The target is a DUF192 domain-containing protein from Mycoplasmopsis arginini.

Target sequence: MNITIGGKNIPGEYLTNPEDIQRGMMGRTSLDGCMVFKMSRGHHSFWMKNCLIPLDIVFVLNGRVTQIHRDCPPPDVHRMNPPRYTGIGDHVIEFEGGTCPDVKVGDKVGIYP

Starting antibody Fv, with each chain numbered sequentially: VH: EVQLVESGGGLVQPGGSLRLSCAASGFTFSDYWMSWVRQAPGKGLEWVSVIDLNGKAYYADSVKGRFTISRHNSKNTLYLQMNSLRAEDTAVYYCARGVLYYDVWGQGTTVTVSS VL: DIVMTQSPSFLSASVGDRVTITCRASQGIKRFRLAWYQQKPGKAPKLLIYAADKLQSGVPSRFSGSGSGTEFTLTISSLQPEDFATYYCQQNDRNNRSTFGQGTKLEIK

Here is the predicted structure of the unmutated complex.
């Protein structure tokens, strides 16, 4: 699967079932390209639980960026309430921290399963 | 308390074999990548091997083909099978938790390869 | 593999001094893939700094890390007698393969 974002074509992994979505980037040391989460349309809350590397987290609705959280850090192991990263969308796209193209809210995203 | 305890070190002749064990406690072992790091007498630290959550292994070039890292998650135990041992494998072997950095270390077990 | 070179290899300083140890990588590495360790004689290494500048729990605030790309530093702002040790940098930027610097032995005058 691939996406188009910020004038770039980026290969990715497409996650559609709940178990894969819950696991996400947990335990991974790298991400080449992106990870795309297919979500029900609505408000969603992501966190970095058990993630080892920083991530950029992008919310997409109807092919447009709705929220961008850049360089979300791996959690502090002593923190009981890790921060939540929220947005409204029908998809969420994760990149290795600092690798999401230079885009802003409202920019077009093409998602090709 | 998070703890790693190595065992199985000893004296062995060149060409011999030895299996190291590392008993883990105080954390969810299956959630972590696990590593072996060694230190020759009077020398610095040298990464040896790491194993991921699913058993995929990575090795330093100096040990590839001779050493095998493995894990038994239900026993909270990490292993290092060392075959075709050489004098330059003489070191203290540390079990370490992690992959990008090592936040928990055992006390080490000594392997001496000598005629 | 990425070669990590520390300088100096030996350092002698007095209690209260500011000490800086440098680690240079043979290729650029990401900050979150760089760590620093302290090792006292006869003991296992202890993590001091991870992700280039994050202080590990239980490590005194006089320790700090900085740097990016190919050059990283560990700083002890006011050297204490218990800081006599060997210090190592470590990277894991590519292919899940770690390398360590050769170490810096810090002696107290």

Every structure and every verdict on binding here is computed, not measured.

The first mutant changes heavy leucine 53 to asparagine, light phenylalanine 32 to leucine and light serine 57 to tyrosine. It ranks far worse than the starting design, which stays the incumbent. Originally, heavy Leu53 grazes target Gly27, light Phe32 rests on target Ile53 and Pro54, and light Ser57 hydrogen-bonds to target His78. The mutant cannot be placed reliably, so the damaging change is unidentified.

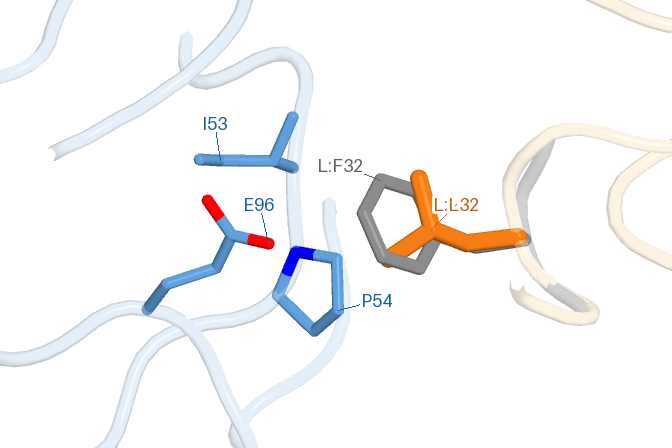
Light phenylalanine 32 to leucine, overlaid on the earlier pose near target Ile53, Pro54 and Glu96, with the old side chain gray, the new one orange and target residues blue. Throughout, dashed lines are the polar contacts of just the one model drawn; the text goes by what most predictions agree on, which may be fewer bonds.

Changing light lysine 54 to arginine leaves the ranking about level, and the incumbent stays. In CDR-L2, the lysine has no stable partner, while arginine only brushes target Pro73 and Pro74. Light Ser57 also loses its packing against target His78.

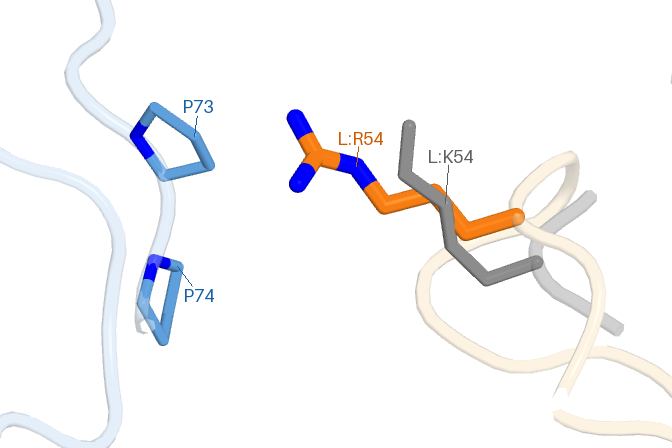
Light lysine 54 to arginine, beside target Pro73 and Pro74.

Next come heavy leucine 53 to methionine, light lysine 30 to arginine and light serine 57 to histidine. This mutant ranks better and becomes the incumbent. The longer, flexible methionine settles against target Gly27, which leucine only skims. Arginine preserves the salt bridge to target Glu96, and histidine lies against target His78 without serine's hydrogen bond. Closer packing may help, but no single change can take the credit.

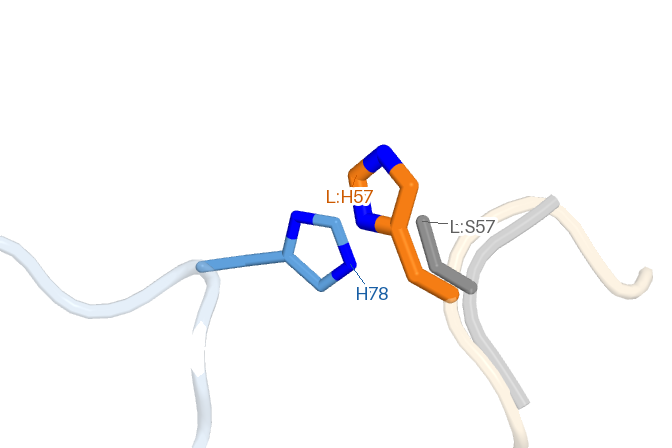
Light serine 57 to histidine, beside target His78.

A mutant combining heavy aspartate 31 to asparagine, heavy leucine 100 to phenylalanine, light arginine 30 to methionine and light arginine 33 to lysine ranks worse and is dropped. Light 30 loses its salt bridge to target Glu96, light 33 its hydrogen bond to the target Thr29 backbone, and heavy 31 its faint touch on target Asn50. The pose shifts, with heavy Phe100 reaching beyond target Thr29 to Leu52 and Ile53, and light Tyr50 meeting target Val77. The added packing apparently does not make up for the lost polar contacts.

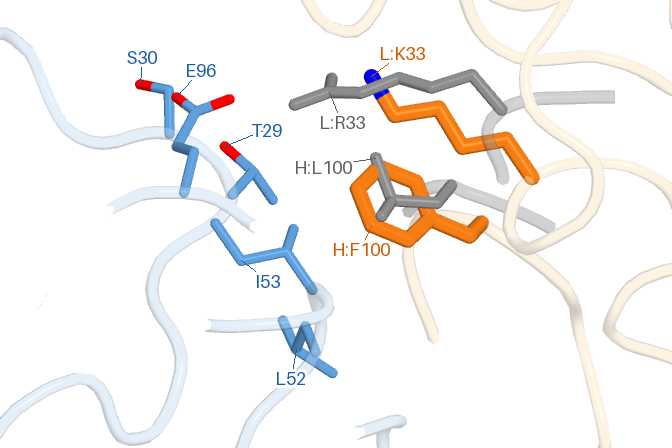
Heavy leucine 100 to phenylalanine and light arginine 33 to lysine, with target Thr29, Ser30, Leu52, Ile53 and Glu96.

With heavy tryptophan 33 to histidine, heavy methionine 53 to glutamine, light histidine 57 to glutamine and light asparagine 96 to histidine, the design ranks far worse. No dependable pose emerges. In the incumbent, which is kept, heavy Trp33 hydrogen-bonds to the target Gly27 backbone and covers target Thr29 and Leu52. Heavy Met53 meets target Gly27, light His57 meets target His78, and light Asn96 hydrogen-bonds to target Thr29. Disturbing so much around one target loop may be the problem.

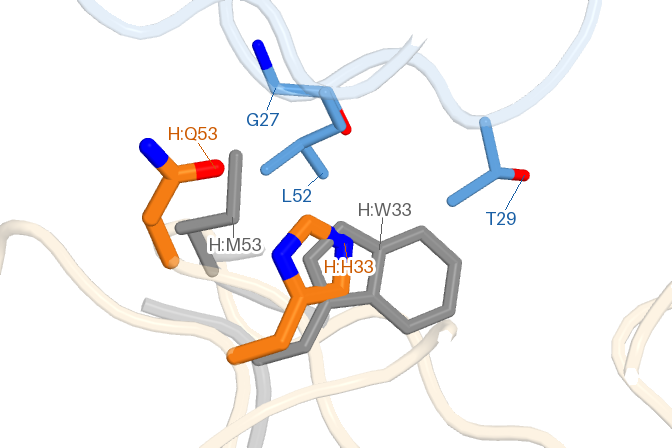
Heavy tryptophan 33 to histidine and heavy methionine 53 to glutamine, with target Gly27, Thr29 and Leu52.

Light aspartate 93 to threonine, on its own, ranks better and is carried forward. Neither side chain holds a contact with the target, so the effect looks indirect. Neighbouring light Arg94 in CDR-L3 gains a salt bridge to target Asp32 and packs against target Ser30, while light Arg30 adds a hydrogen bond to the target Gly97 backbone. Removing a negative charge may free these arginines to engage an acidic surface.

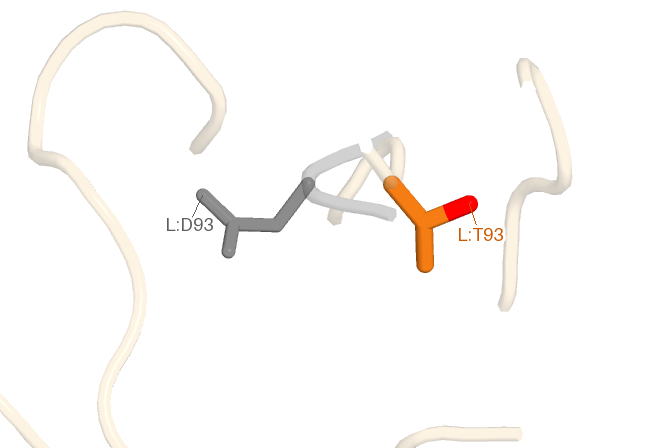
Light aspartate 93 to threonine, with no target residue near enough to draw.

Another mutant carries heavy tryptophan 33 to phenylalanine, heavy methionine 53 to leucine, heavy tyrosine 102 to phenylalanine and light histidine 57 to serine. It ranks far worse, leaving the incumbent in place. Heavy Phe33 packs on target Thr29 and Leu52 but lacks the ring NH that tryptophan offers to the target Gly27 backbone. Heavy Leu53 hardly reaches that glycine, light Ser57 lets go of target His78, and heavy 102 has no lasting contact in either form. Light Asn96 gains packing on target Thr29 as heavy Leu100 loses it. A looser hold on Gly27 plausibly contributes.

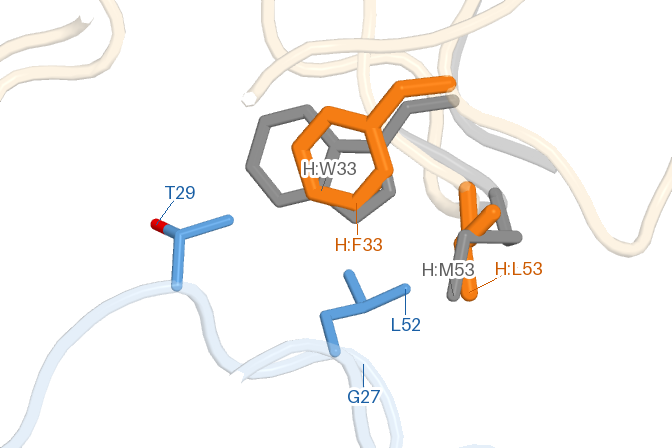
Heavy tryptophan 33 to phenylalanine and heavy methionine 53 to leucine, with target Gly27, Thr29 and Leu52.

Light lysine 54 to arginine, now on the current incumbent, ranks about the same and is not kept. Lysine holds nothing, and arginine merely grazes target Pro73, suggesting a peripheral position.

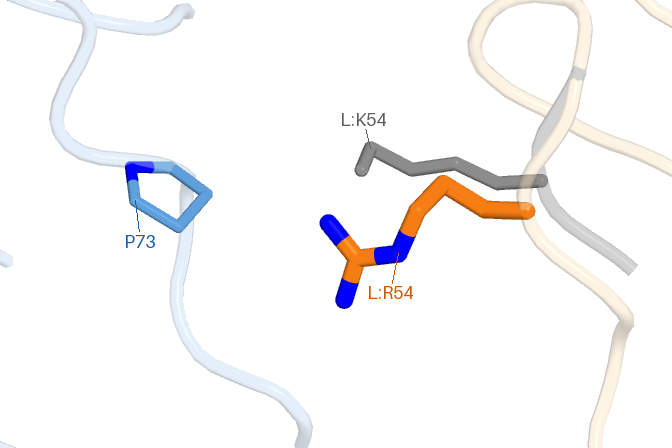
Light lysine 54 to arginine, beside target Pro73.

Heavy aspartate 52 to asparagine makes no real difference to the ranking, so the incumbent stands. Neither side chain engages the target from this CDR-H2 position, and removing an acid evidently does not help everywhere.

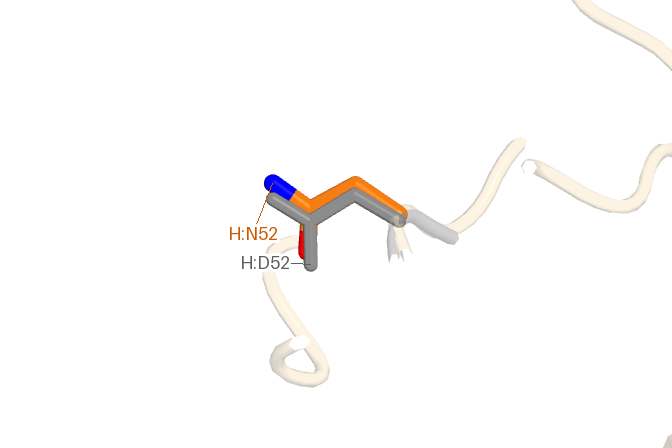
Heavy aspartate 52 to asparagine, with no target residue within drawing range.

Together, heavy leucine 100 to arginine, light arginine 30 to leucine and light phenylalanine 32 to leucine rank far worse and are discarded. The mutant has no trustworthy pose. In the incumbent, heavy Leu100 packs on target Thr29 and Leu52, light Arg30 holds target Glu96 and Gly97, and light Phe32 lies across target Ile53, Pro54 and Glu96. Putting charge on a hydrophobic patch, removing a salt bridge and losing a broad ring could each be costly.

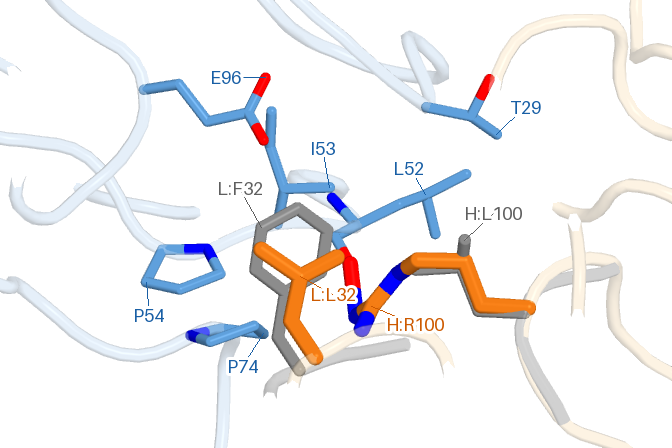
Heavy leucine 100 to arginine and light phenylalanine 32 to leucine, with target Thr29, Leu52, Ile53, Pro54, Pro74 and Glu96.

Heavy tyrosine 32 to glutamate, light arginine 30 to glutamate and light asparagine 96 to serine give a mutant that ranks far worse than the incumbent and is set aside. Light 30 gives up target Glu96 and Gly97, instead placing a negative charge beside that glutamate, and the pose moves. Repulsion is the likeliest cause, since light Ser96 keeps the hydrogen bond to target Thr29 and heavy 32 has no stable contact either way.

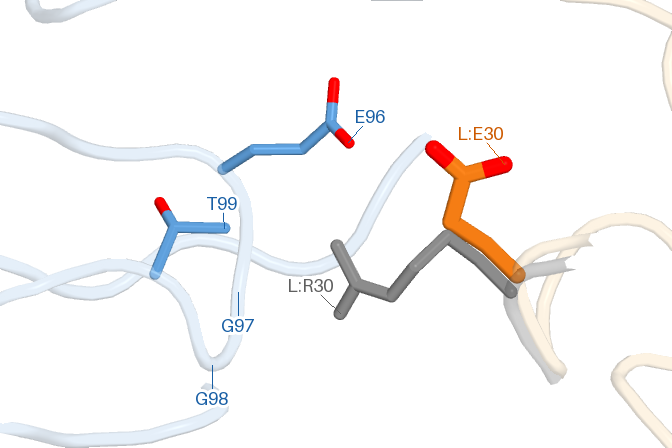
Light arginine 30 to glutamate, with target Glu96, Gly97, Gly98 and Thr99.

A mutant with heavy tyrosine 101 to lysine, light glutamine 56 to glutamate, light asparagine 92 to leucine and light asparagine 95 to serine ranks better and takes over as incumbent. Light Leu92 packs against target Thr29, which the asparagine does not engage. The other changed positions hold no contact before or after. Meanwhile, heavy Leu100 leaves target Thr29 and light Arg94 leaves target Ser30. A nonpolar side chain may suit the threonine's methyl group, though its contribution is not isolated.

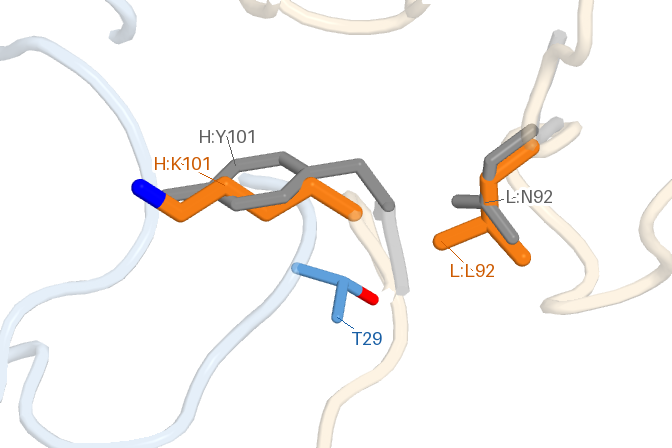
Light asparagine 92 to leucine and heavy tyrosine 101 to lysine, with target Thr29.

Changing heavy aspartate 31 to serine, heavy valine 99 to threonine, heavy leucine 100 to arginine and light arginine 30 to isoleucine yields a design that ranks far worse. Its placement is uncertain, and the incumbent remains. Heavy Asp31 has no contact to lose, but heavy Val99 and Leu100 in CDR-H3 pack on target Thr29 and Leu52, respectively. Making them polar while removing light Arg30's hold on target Glu96 and Gly97 probably undermines both chains' contributions.

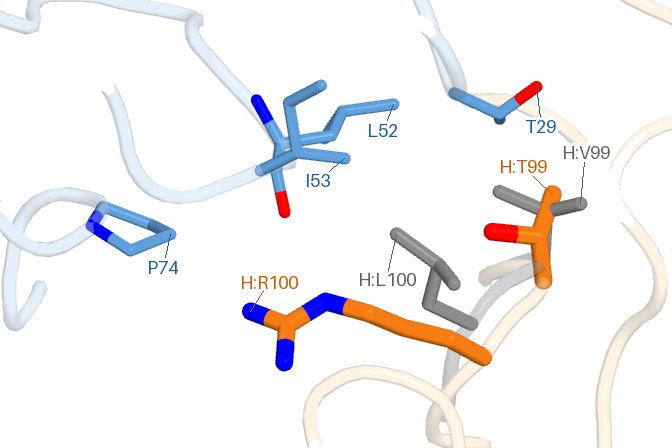
Heavy leucine 100 to arginine and heavy valine 99 to threonine, overlaid on the earlier pose with target Thr29, Leu52, Ile53 and Pro74.

In CDR-L1, light arginine 30 to aspartate, light phenylalanine 32 to lysine and light arginine 33 to leucine rank far worse as a set and are rejected. No credible pose is found. The changes remove the partner of target Glu96 and Gly97, the ring over target Ile53 and Pro54, and a hydrogen-bond donor to the target Thr29 backbone. Their separate costs are unknown.

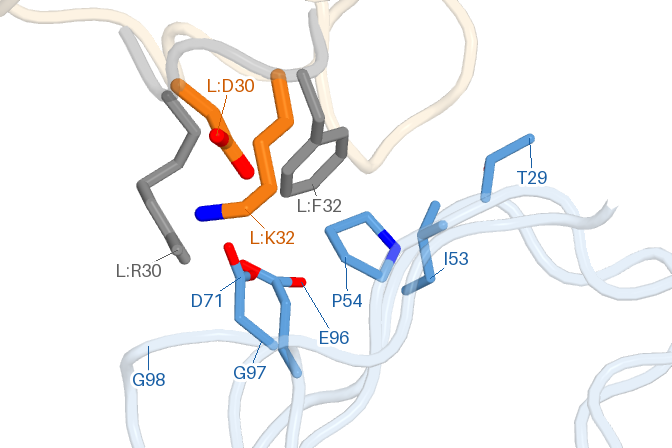
Light phenylalanine 32 to lysine and light arginine 30 to aspartate, overlaid on the earlier pose with target Thr29, Ile53, Pro54, Asp71, Glu96, Gly97 and Gly98.

Heavy leucine 100 to phenylalanine, this time alone, ranks worse and is not adopted. Leucine packs on target Leu52, while the ring also reaches target Thr29 and Ile53. The contacts do not explain the decline, though the ring may fit awkwardly. It may also have contributed to the earlier setback that included this change.

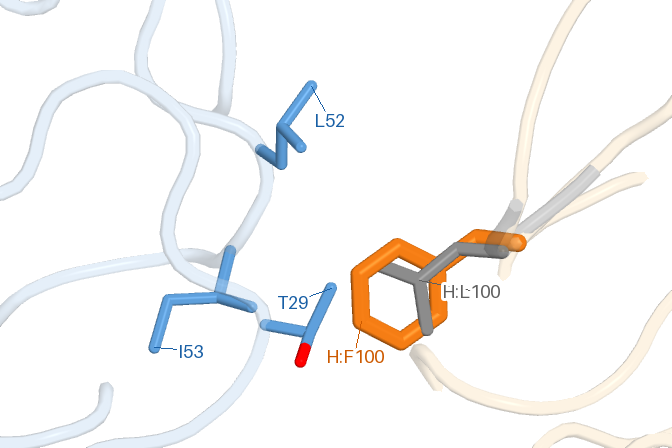
Heavy leucine 100 to phenylalanine, with target Thr29, Leu52 and Ile53.

The incumbent is the best design overall and ranks far better than the start, with a confidently predicted interface. It carries heavy Met53 and Lys101, and light Arg30, Glu56, His57, Leu92, Thr93 and Ser95.

Final sequence: VH: EVQLVESGGGLVQPGGSLRLSCAASGFTFSDYWMSWVRQAPGKGLEWVSVIDMNGKAYYADSVKGRFTISRHNSKNTLYLQMNSLRAEDTAVYYCARGVLKYDVWGQGTTVTVSS VL: DIVMTQSPSFLSASVGDRVTITCRASQGIRRFRLAWYQQKPGKAPKLLIYAADKLEHGVPSRFSGSGSGTEFTLTISSLQPEDFATYYCQQLTRSNRSTFGQGTKLEIK

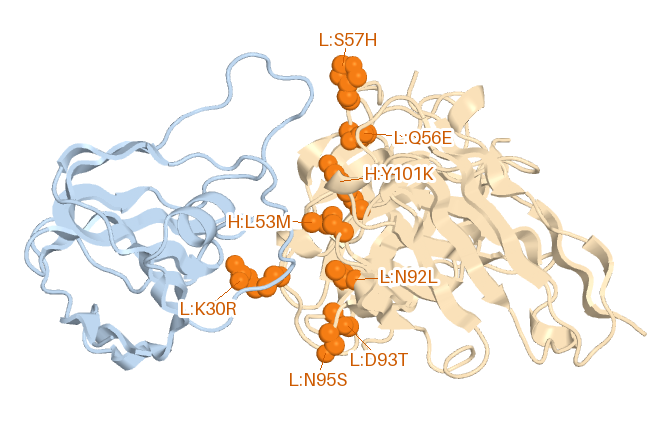
The final complex, with the target pale blue, the binder pale orange and side chains that differ from the start as orange spheres.

The predictions favor a binder that surrounds the target loop at Gly27 and Thr29. Heavy Trp33 hydrogen-bonds to the Gly27 backbone while heavy Met53 packs alongside. Heavy Trp33, heavy Val99 and light Leu92 give Thr29 nonpolar cover, and light Arg33 and Asn96 supply its hydrogen bonds. Nearby, the favored designs place heavy Leu100 on target Leu52, aromatic light Phe32 on target Ile53 and Pro54, and light His57 on target His78.

The target's acids appear to want positive partners. Light Arg30 pairs with Glu96 and bonds to the Gly97 backbone, while light Arg94 pairs with Asp32 and Glu96 and bonds to the Leu31 backbone. Threonine is favored over aspartate at light 93.

The predictions argue against phenylalanine at heavy 100, despite its wider contact. They also discourage neutral or acidic residues at light 30, arginine at heavy 100, and replacing heavy Trp33 or light Phe32, although these warnings rest on combined changes.